# Editing an antibody Fv against a Streptomyces helix-turn-helix protein

The target was a helix-turn-helix domain-containing protein from Streptomyces. Its site spanned several helices and adjoining loops, mixing arginines and acidic residues with hydrophobic patches.

Target sequence: MPQGDKRSRRPVGYVLEGTWPGAVLDDHHGARVAQEVAARLRKVVDANGWSMVEVARRTGIDRLTVTRVLAGEVWPDLLTIATLEKTLDVDLWPGREPGNPPR

Starting Fv: VH: QVQLVQSGAEVKKPGSSVKVSCKASGGSFSSNLFSWVRQAPGQGLEYLGEVLPTSGLTNYNKKFKGRVTITADKSTSTAYMELSSLRSEDTAVYYCARDTDPLYPDEPAELYWGQGTMVTVSS VL: DVVMTQSPLSLPVTLGQPASISCRSSQSFQNIRGNYNLNWFQQRPGQSPRRLIYKASNRESGVPDRFSGSGSGTDFTLKISRVEAEDVGVYYCMQSGVEPDTFGQGTKLEIK

Structure prediction before any mutation:
Amino acid sequence: MPQGDKRSRRPVGYVLEGTWPGAVLDDHHGARVAQEVAARLRKVVDANGWSMVEVARRTGIDRLTVTRVLAGEVWPDLLTIATLEKTLDVDLWPGREPGNPPR
Amino acid sequence: QVQLVQSGAEVKKPGSSVKVSCKASGGSFSSNLFSWVRQAPGQGLEYLGEVLPTSGLTNYNKKFKGRVTITADKSTSTAYMELSSLRSEDTAVYYCARDTDPLYPDEPAELYWGQGTMVTVSS
Amino acid sequence: DVVMTQSPLSLPVTLGQPASISCRSSQSFQNIRGNYNLNWFQQRPGQSPRRLIYKASNRESGVPDRFSGSGSGTDFTLKISRVEAEDVGVYYCMQSGVEPDTFGQGTKLEIK
Repeated sequence: MPQGDKRSRRPVGYVLEGTWPGAVLDDHHGARVAQEVAARLRKVVDANGWSMVEVARRTGIDRLTVTRVLAGEVWPDLLTIATLEKTLDVDLWPGREPGNPPR
Repeated sequence: QVQLVQSGAEVKKPGSSVKVSCKASGGSFSSNLFSWVRQAPGQGLEYLGEVLPTSGLTNYNKKFKGRVTITADKSTSTAYMELSSLRSEDTAVYYCARDTDPLYPDEPAELYWGQGTMVTVSS
Repeated sequence: DVVMTQSPLSLPVTLGQPASISCRSSQSFQNIRGNYNLNWFQQRPGQSPRRLIYKASNRESGVPDRFSGSGSGTDFTLKISRVEAEDVGVYYCMQSGVEPDTFGQGTKLEIK
């Protein structure tokens, strides 16, 4: 086997086709949740015309953390999601079925 | 410096552009954040901006008012910094720096530097 | 922009003696985790910068334990417990918590 990147897989590493966050993912629930968080965050950021710097200023979250959450390059944690939701007044967490109708 | 090799020194006229390359070896190029910092002769360090190669997402120091463009080419494992509308004040050594991307928010990453590229802007 | 002010700007030290460099910020840049993304860099004559300390107090891999960082709020300190000849160079603090990343003006450490 080729000696590839030895680091643990990131959410964007589960993309099968298309472009994150709108891509089709491999069968991995956590990555699909991260994808939905990123997609919802992108939507609210675009609706308000905010830069990553402006999001960081409003939320207190490091700009690189915001950038990496949007890009699927980190696993968002509870503190990050909760802070984004509270400070931006949006729902980012998709529940048990990301992208599907409620059960 | 074994991991990052920058392009050679350049002499430029005011109003022109320069594009400095930073070729990475070892580790995963796509997962690393690439930053650019400069140092005018006898002066301190100044941040220019950064790129995340997997997404192409960038952040720039607003001081440069869109004169800087930072890109990455995954196929050649090379990051680039282009500075346009050059002025004599842009005479500096330009450094690229590479960190290993954290897996989780706010984790530390190791930081490596290129050898620097002297850019001289003279009329 | 967050202004980072170093003190002293020139630091002559006798070999084997301690050294202390202060860095003050014009505002807090504490993140939501309570951390300060405060870095210390060393630049030896003719070399690229090298990170010594990250998040105010954590040593980078391969950095000798005679280097330590501390501080919070707006006041941060780099200490060298016993200065060695190889420590000659310029030391910079840098914050990366508030855009844009900003450096202090540098402290030149010399052996007297």

All structures and outcomes were computed rather than measured, so every effect on binding is a prediction. Numbering is sequential along each chain. Binder residues are labelled VH or VL, and all others belong to the target.

Initially, VH Glu50, VL Glu99 and VL Asp101 surrounded Arg63, VH CDR3 reached Arg68 and Trp75, and VL CDR1 lay against Gly60 to Asp62. Each design was made from the incumbent, the best design so far.

## Design 1

VH T54I/P105T with VL D101N underperformed the starting Fv in silico. Previously, VH Thr54 had hydrogen-bonded to Glu73, VH Pro105 had rested against Thr65 and Asp77, and VL Asp101 had paired with Arg63. Removing a hydroxyl and a charge may have hurt, but the new complex could not be modelled reliably.

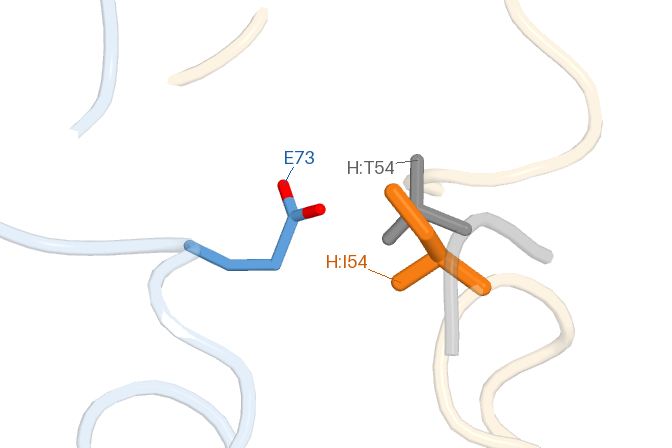
VH T54I beside Glu73, with the old side chain gray, the new one orange and target residues blue. These views use one predicted model apiece and draw its polar contacts as dashes; the description keeps to bonds found in a majority of the models.

## Design 2

VL V98P/E99D raised predicted affinity and became the incumbent. Neither residue at VL 98 held a steady target contact. The shorter VL Asp99 stayed against Val53 but lost the glutamate's salt bridge to Arg63. The contacts did not explain the gain, although proline may have helped shape the loop.

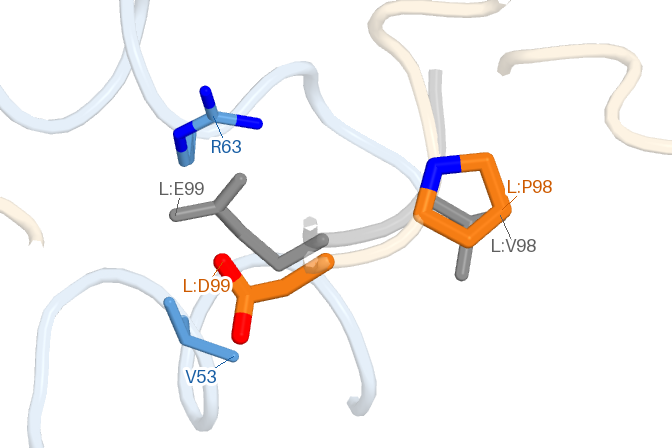
VL V98P/E99D with target Val53 and Arg63.

## Design 3

VH D101F/L103K with VL I32L was predicted to be severely damaging. The edits removed an acid paired with Arg68, put a positive charge near that arginine, and reshaped a side chain nestled against Gly60, Ile61, Leu79 and Thr83. Charge repulsion was plausible, but no dependable binding geometry emerged.

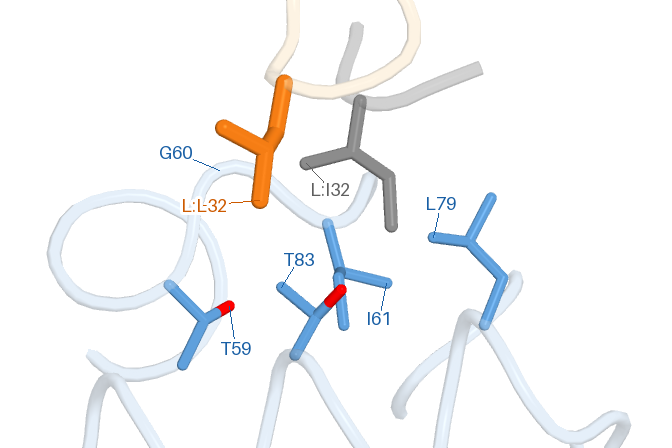
VL I32L with target Gly60, Ile61, Leu79 and Thr83.

## Design 4

VH L33I with VL P100S gave a large predicted gain, and both edits were carried forward. In CDR1, VH Ile33 kept leucine's contact with Leu64 and added Arg68. VL Ser100 grazed Val53 and Arg63, where proline had made no lasting contact. Isoleucine's branching may have fitted the helix better, though neither edit was tested alone.

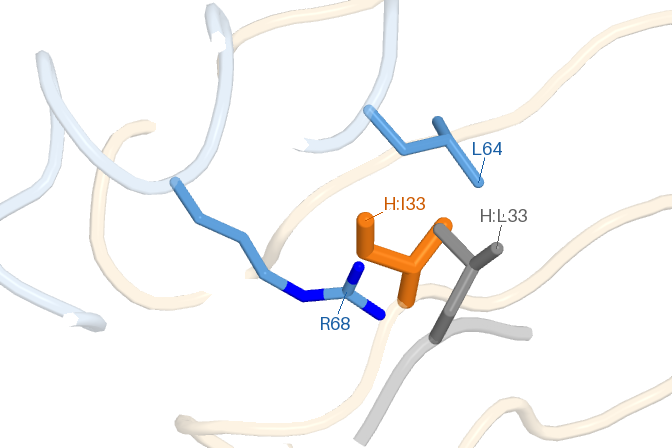
VH L33I with target Leu64 and Arg68.

## Design 5

With VH I33L/D101N and VL D99E, predicted affinity fell sharply. VH Leu33 lost Arg68 and only brushed Leu64. VH Asn101 traded a salt bridge to Arg7 for contacts with Leu64 and Arg68. Either acid at VL 99 paired with Arg57, making the VH edits the likelier cause.

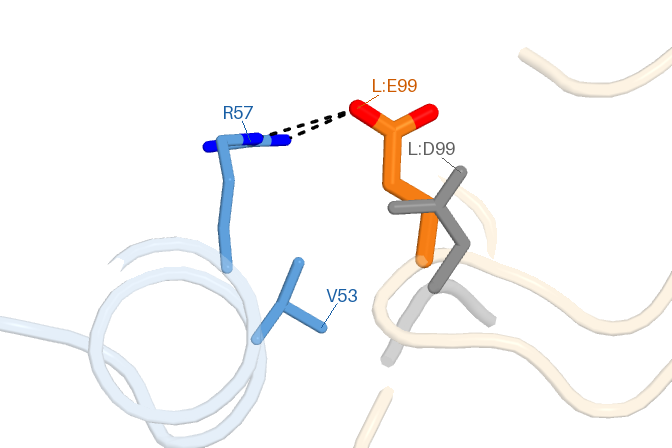
VL D99E with target Val53 and Arg57.

## Design 6

VH P108V with VL N31D made predicted binding much weaker. VL Asn31 had hydrogen-bonded to Asp62, whereas aspartate merely skimmed Gly60, perhaps repelled by the target's acid. VH 108 had no steady contact before or after, but an effect on loop shape remained possible.

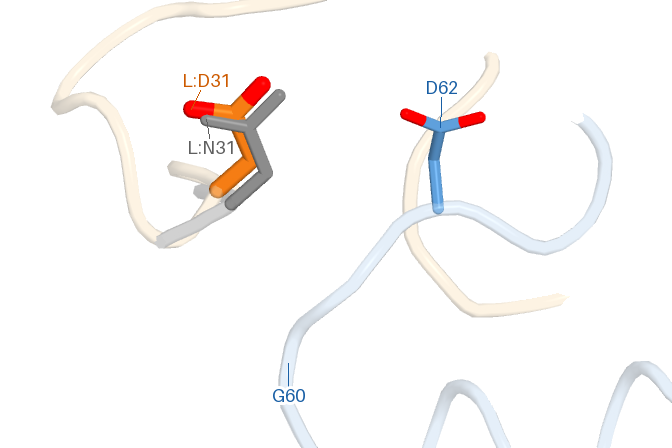
VL N31D with target Gly60 and Asp62.

## Design 7

VL I32Y/S100M/D101E was predicted to be tolerated, with no clear change, so the incumbent stayed. VL Tyr32 preserved isoleucine's packing and backbone bond to Gly60 while adding a hydrogen bond to Thr80. VL Met100 only grazed Arg63, and VL Glu101 kept the salt bridge to it. Gains and losses elsewhere may have cancelled out.

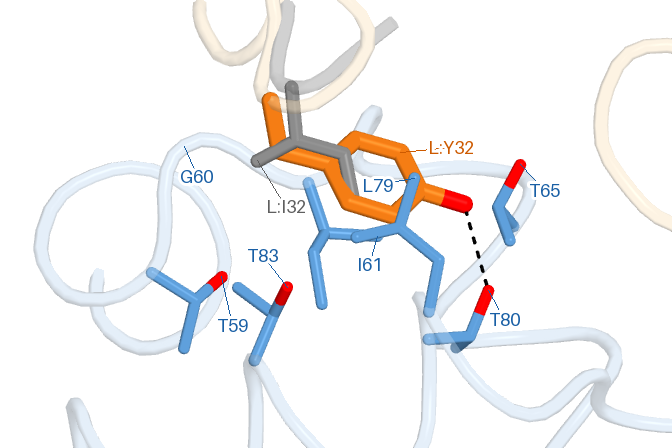
VL I32Y with target Gly60, Ile61, Leu79, Thr80 and Thr83.

## Design 8

VH P102E with VL R33K brought a predicted loss. VH Glu102 bonded to Thr65 and Arg68, but gave up proline's backbone bond to Arg10 and approached the like-charged Asp62. VL Lys33 still paired with Asp77 but left Leu79. VH Asp99 lost its own bridge to Arg68, suggesting that the new acid had displaced it.

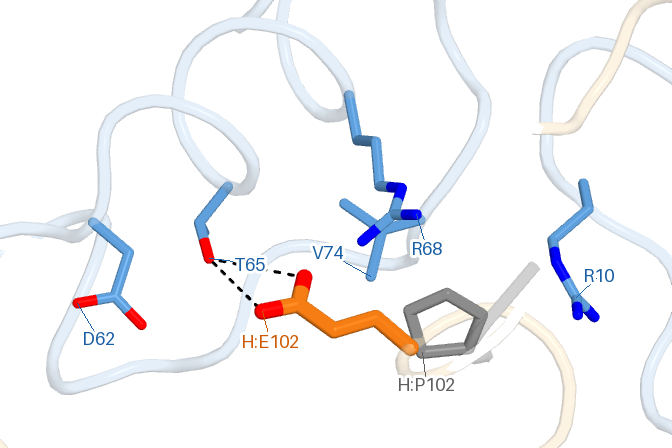
VH P102E with target Arg10, Asp62, Thr65 and Arg68.

## Design 9

VH L103M with VL D99L lowered predicted affinity. VH Met103 retained leucine's contacts with Ser8, Arg10 and Trp75 and added Arg9. VL Leu99 lay against Val53, Ala56 and Arg57, but lost the salt bridge to Arg57 and the backbone bond to Arg63. The extra packing apparently did not compensate.

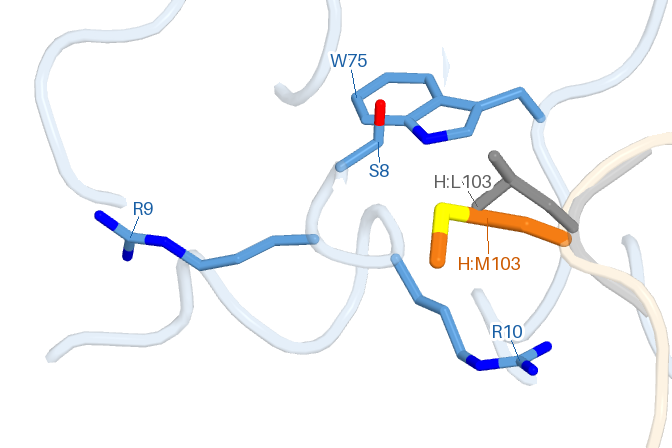
VH L103M with target Ser8, Arg9, Arg10 and Trp75.

## Design 10

VH D99E/D101W underperformed by a wide margin in silico. Despite keeping its charge, VH Glu99 lost the salt bridge to Arg68. VH Trp101 contacted Arg10, Arg68 and Glu73 but forfeited the bridge to Arg7. These arginines seemed to favor well-placed acids over bulk.

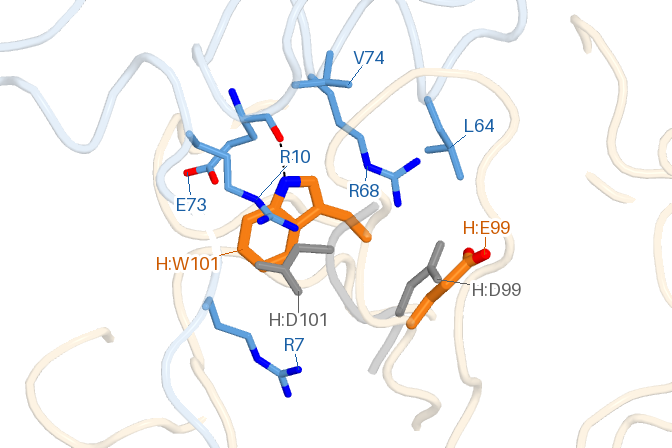
VH D99E/D101W with target Arg7, Arg10, Arg68 and Glu73.

## Design 11

VH I33W/Y104M caused a large predicted loss. VH Ile33 had fitted against Leu64 and Arg68, and VH Tyr104 against Trp75. Crowding at the former and a missing aromatic ring at the latter were possible causes, but the Fv's placement was too uncertain to tell.

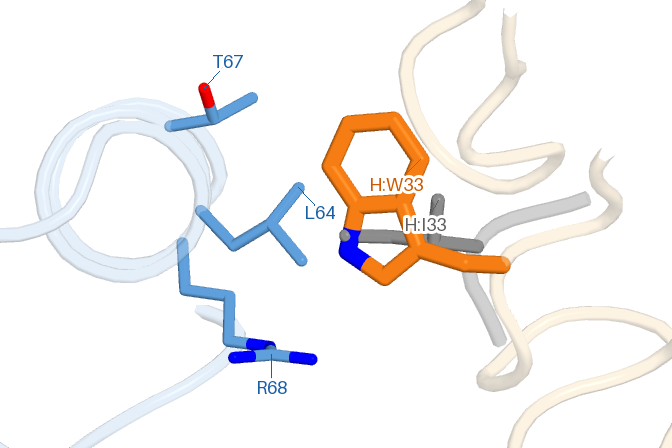
VH I33W with target Leu64, Thr67 and Arg68.

## Design 12

For VH T54F/L103S with VL D101W, predicted binding was far weaker. VH Phe54 touched Ala71 instead of hydrogen-bonding to Glu73. The small VH Ser103 lost leucine's packing and backbone bond with Trp75, and VL Trp101 could not form a salt bridge to Arg63. Any of these could have contributed.

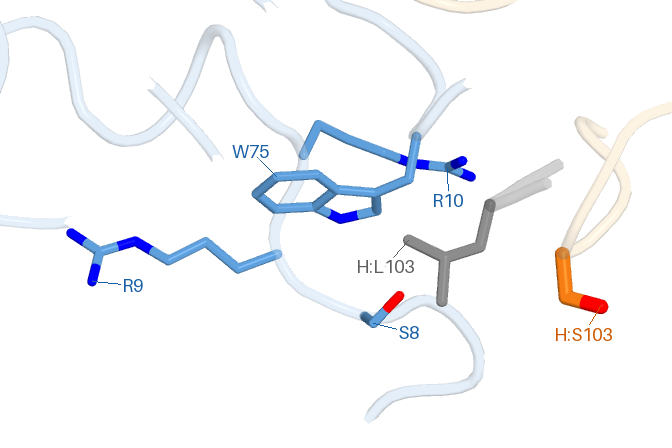
VH L103S with target Ser8, Arg9, Arg10 and Trp75.

## Design 13

VH I33L/L103F/D106S was predicted to be damaging. VH Leu33 again lost Arg68, while VH Phe103 left Ser8, Arg10 and Trp75 for Leu64, Thr65, Arg68 and Val74. VH Ser106 removed a negative charge near Asp62, but any benefit was apparently outweighed.

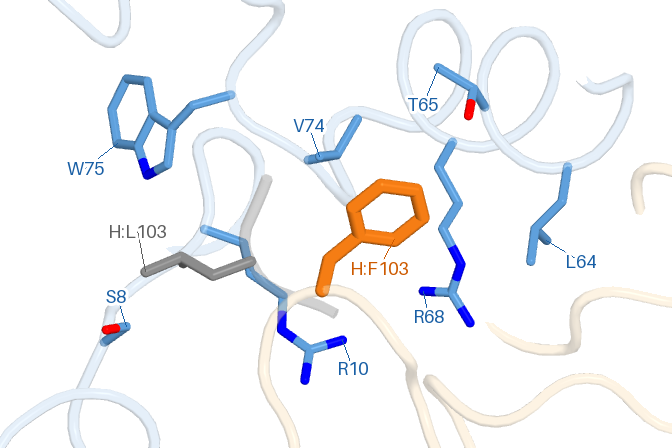
VH L103F with target Ser8, Arg10, Leu64, Arg68 and Trp75.

## Design 14

VH T54S/L57I with VL R33Y outperformed the incumbent in silico and replaced it. VH Ser54 kept the hydrogen bond to Glu73, and VH Ile57 added Met52 to the contacts with Thr67 and Leu70. VL Tyr33 exchanged the Asp77 salt bridge for hydrogen bonds to Asp77 and Thr80, while lying against Asp77 and Leu79. A closer fit in either chain could have explained the gain.

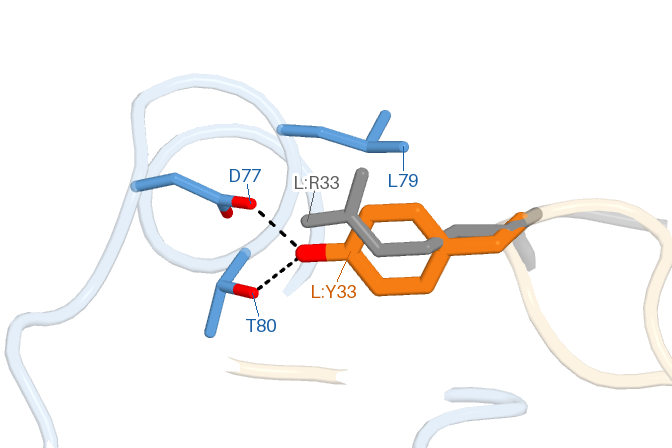
VL R33Y with target Asp77, Leu79 and Thr80.

## Design 15

After VH L52G with VL Y33F, predicted affinity fell steeply. Glycine removed the CDR2 side chain that had rested on Thr67 and Glu73. VL Phe33 kept its packing but, lacking a hydroxyl, lost the hydrogen bonds to Asp77 and Thr80. The costs of the two edits could not be separated.

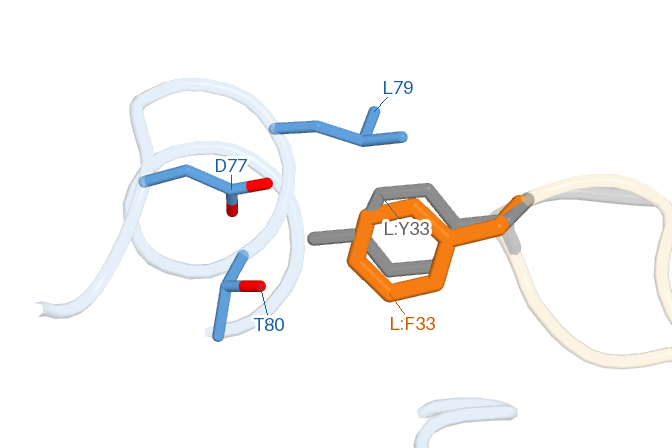
VL Y33F with target Asp77, Leu79 and Thr80.

## Design 16

VH S31N/E50Y weakened predicted binding. VH Asn31 touched Glu73 without serine's hydrogen bond. VH Tyr50 lay against Arg63 and Leu64 and hydrogen-bonded to Thr67, but sacrificed glutamate's salt bridge to Arg63, probably a poor exchange.

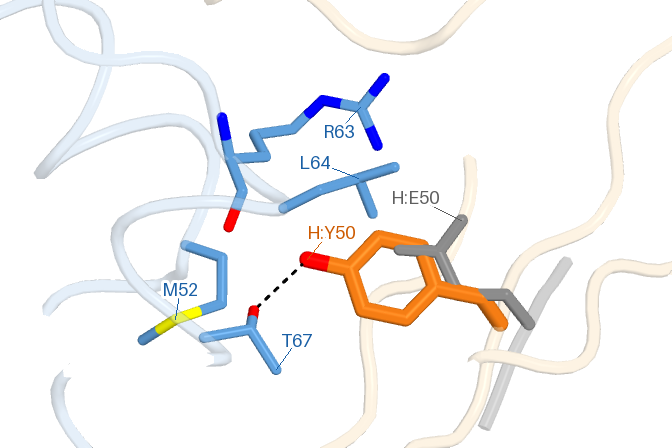
VH E50Y with target Met52, Arg63, Leu64 and Thr67.

## The final Fv and what the target favored

Design 14 was the best overall, with much stronger predicted binding than the start and a confidently modelled interface. It carried VH L33I/T54S/L57I and VL R33Y/V98P/E99D/P100S.

Final Fv: VH: QVQLVQSGAEVKKPGSSVKVSCKASGGSFSSNIFSWVRQAPGQGLEYLGEVLPSSGITNYNKKFKGRVTITADKSTSTAYMELSSLRSEDTAVYYCARDTDPLYPDEPAELYWGQGTMVTVSS VL: DVVMTQSPLSLPVTLGQPASISCRSSQSFQNIYGNYNLNWFQQRPGQSPRRLIYKASNRESGVPDRFSGSGSGTDFTLKISRVEAEDVGVYYCMQSGPDSDTFGQGTKLEIK

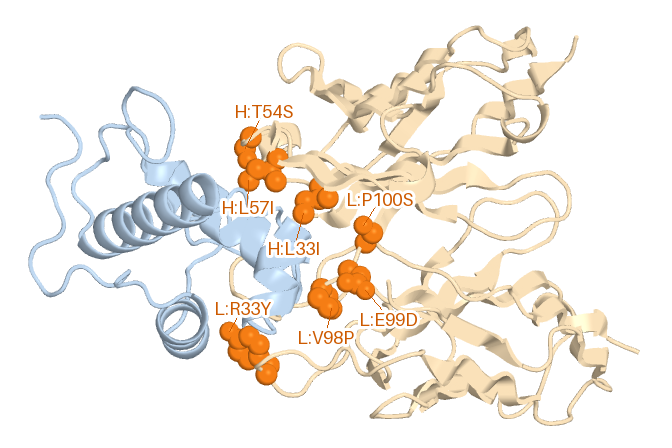
The final complex, with the target pale blue, the binder pale orange and side chains that differ from the start as orange spheres.

Because edits always came in groups, preferences at single positions are inferences. The predictions favored acids facing the target's arginines: VH Glu50 and VL Asp101 (or glutamate) at Arg63, VH Asp99 at Arg68, VH Asp101 near Arg7 or Arg10, and VL Asp99 at Arg57. The target's acids were best met by neutral hydrogen-bond donors: VH Ser31 and VH Ser54 at Glu73, VL Asn31 at Asp62, and VL Tyr33 at Asp77.

Packing relied on medium-sized aliphatic side chains: VH Ile33 on Leu64 and Arg68, VH Leu52 and VH Ile57 around Thr67, and VH Leu103 between Arg10 and Trp75. VL Ile32 covered Ile61 and Leu79, where tyrosine also fitted. The predictions disfavored adding acids near Asp62, trading salt bridges for hydrophobic bulk, putting tryptophan at VH 33, and cutting back the leucines at VH 52 and VH 103.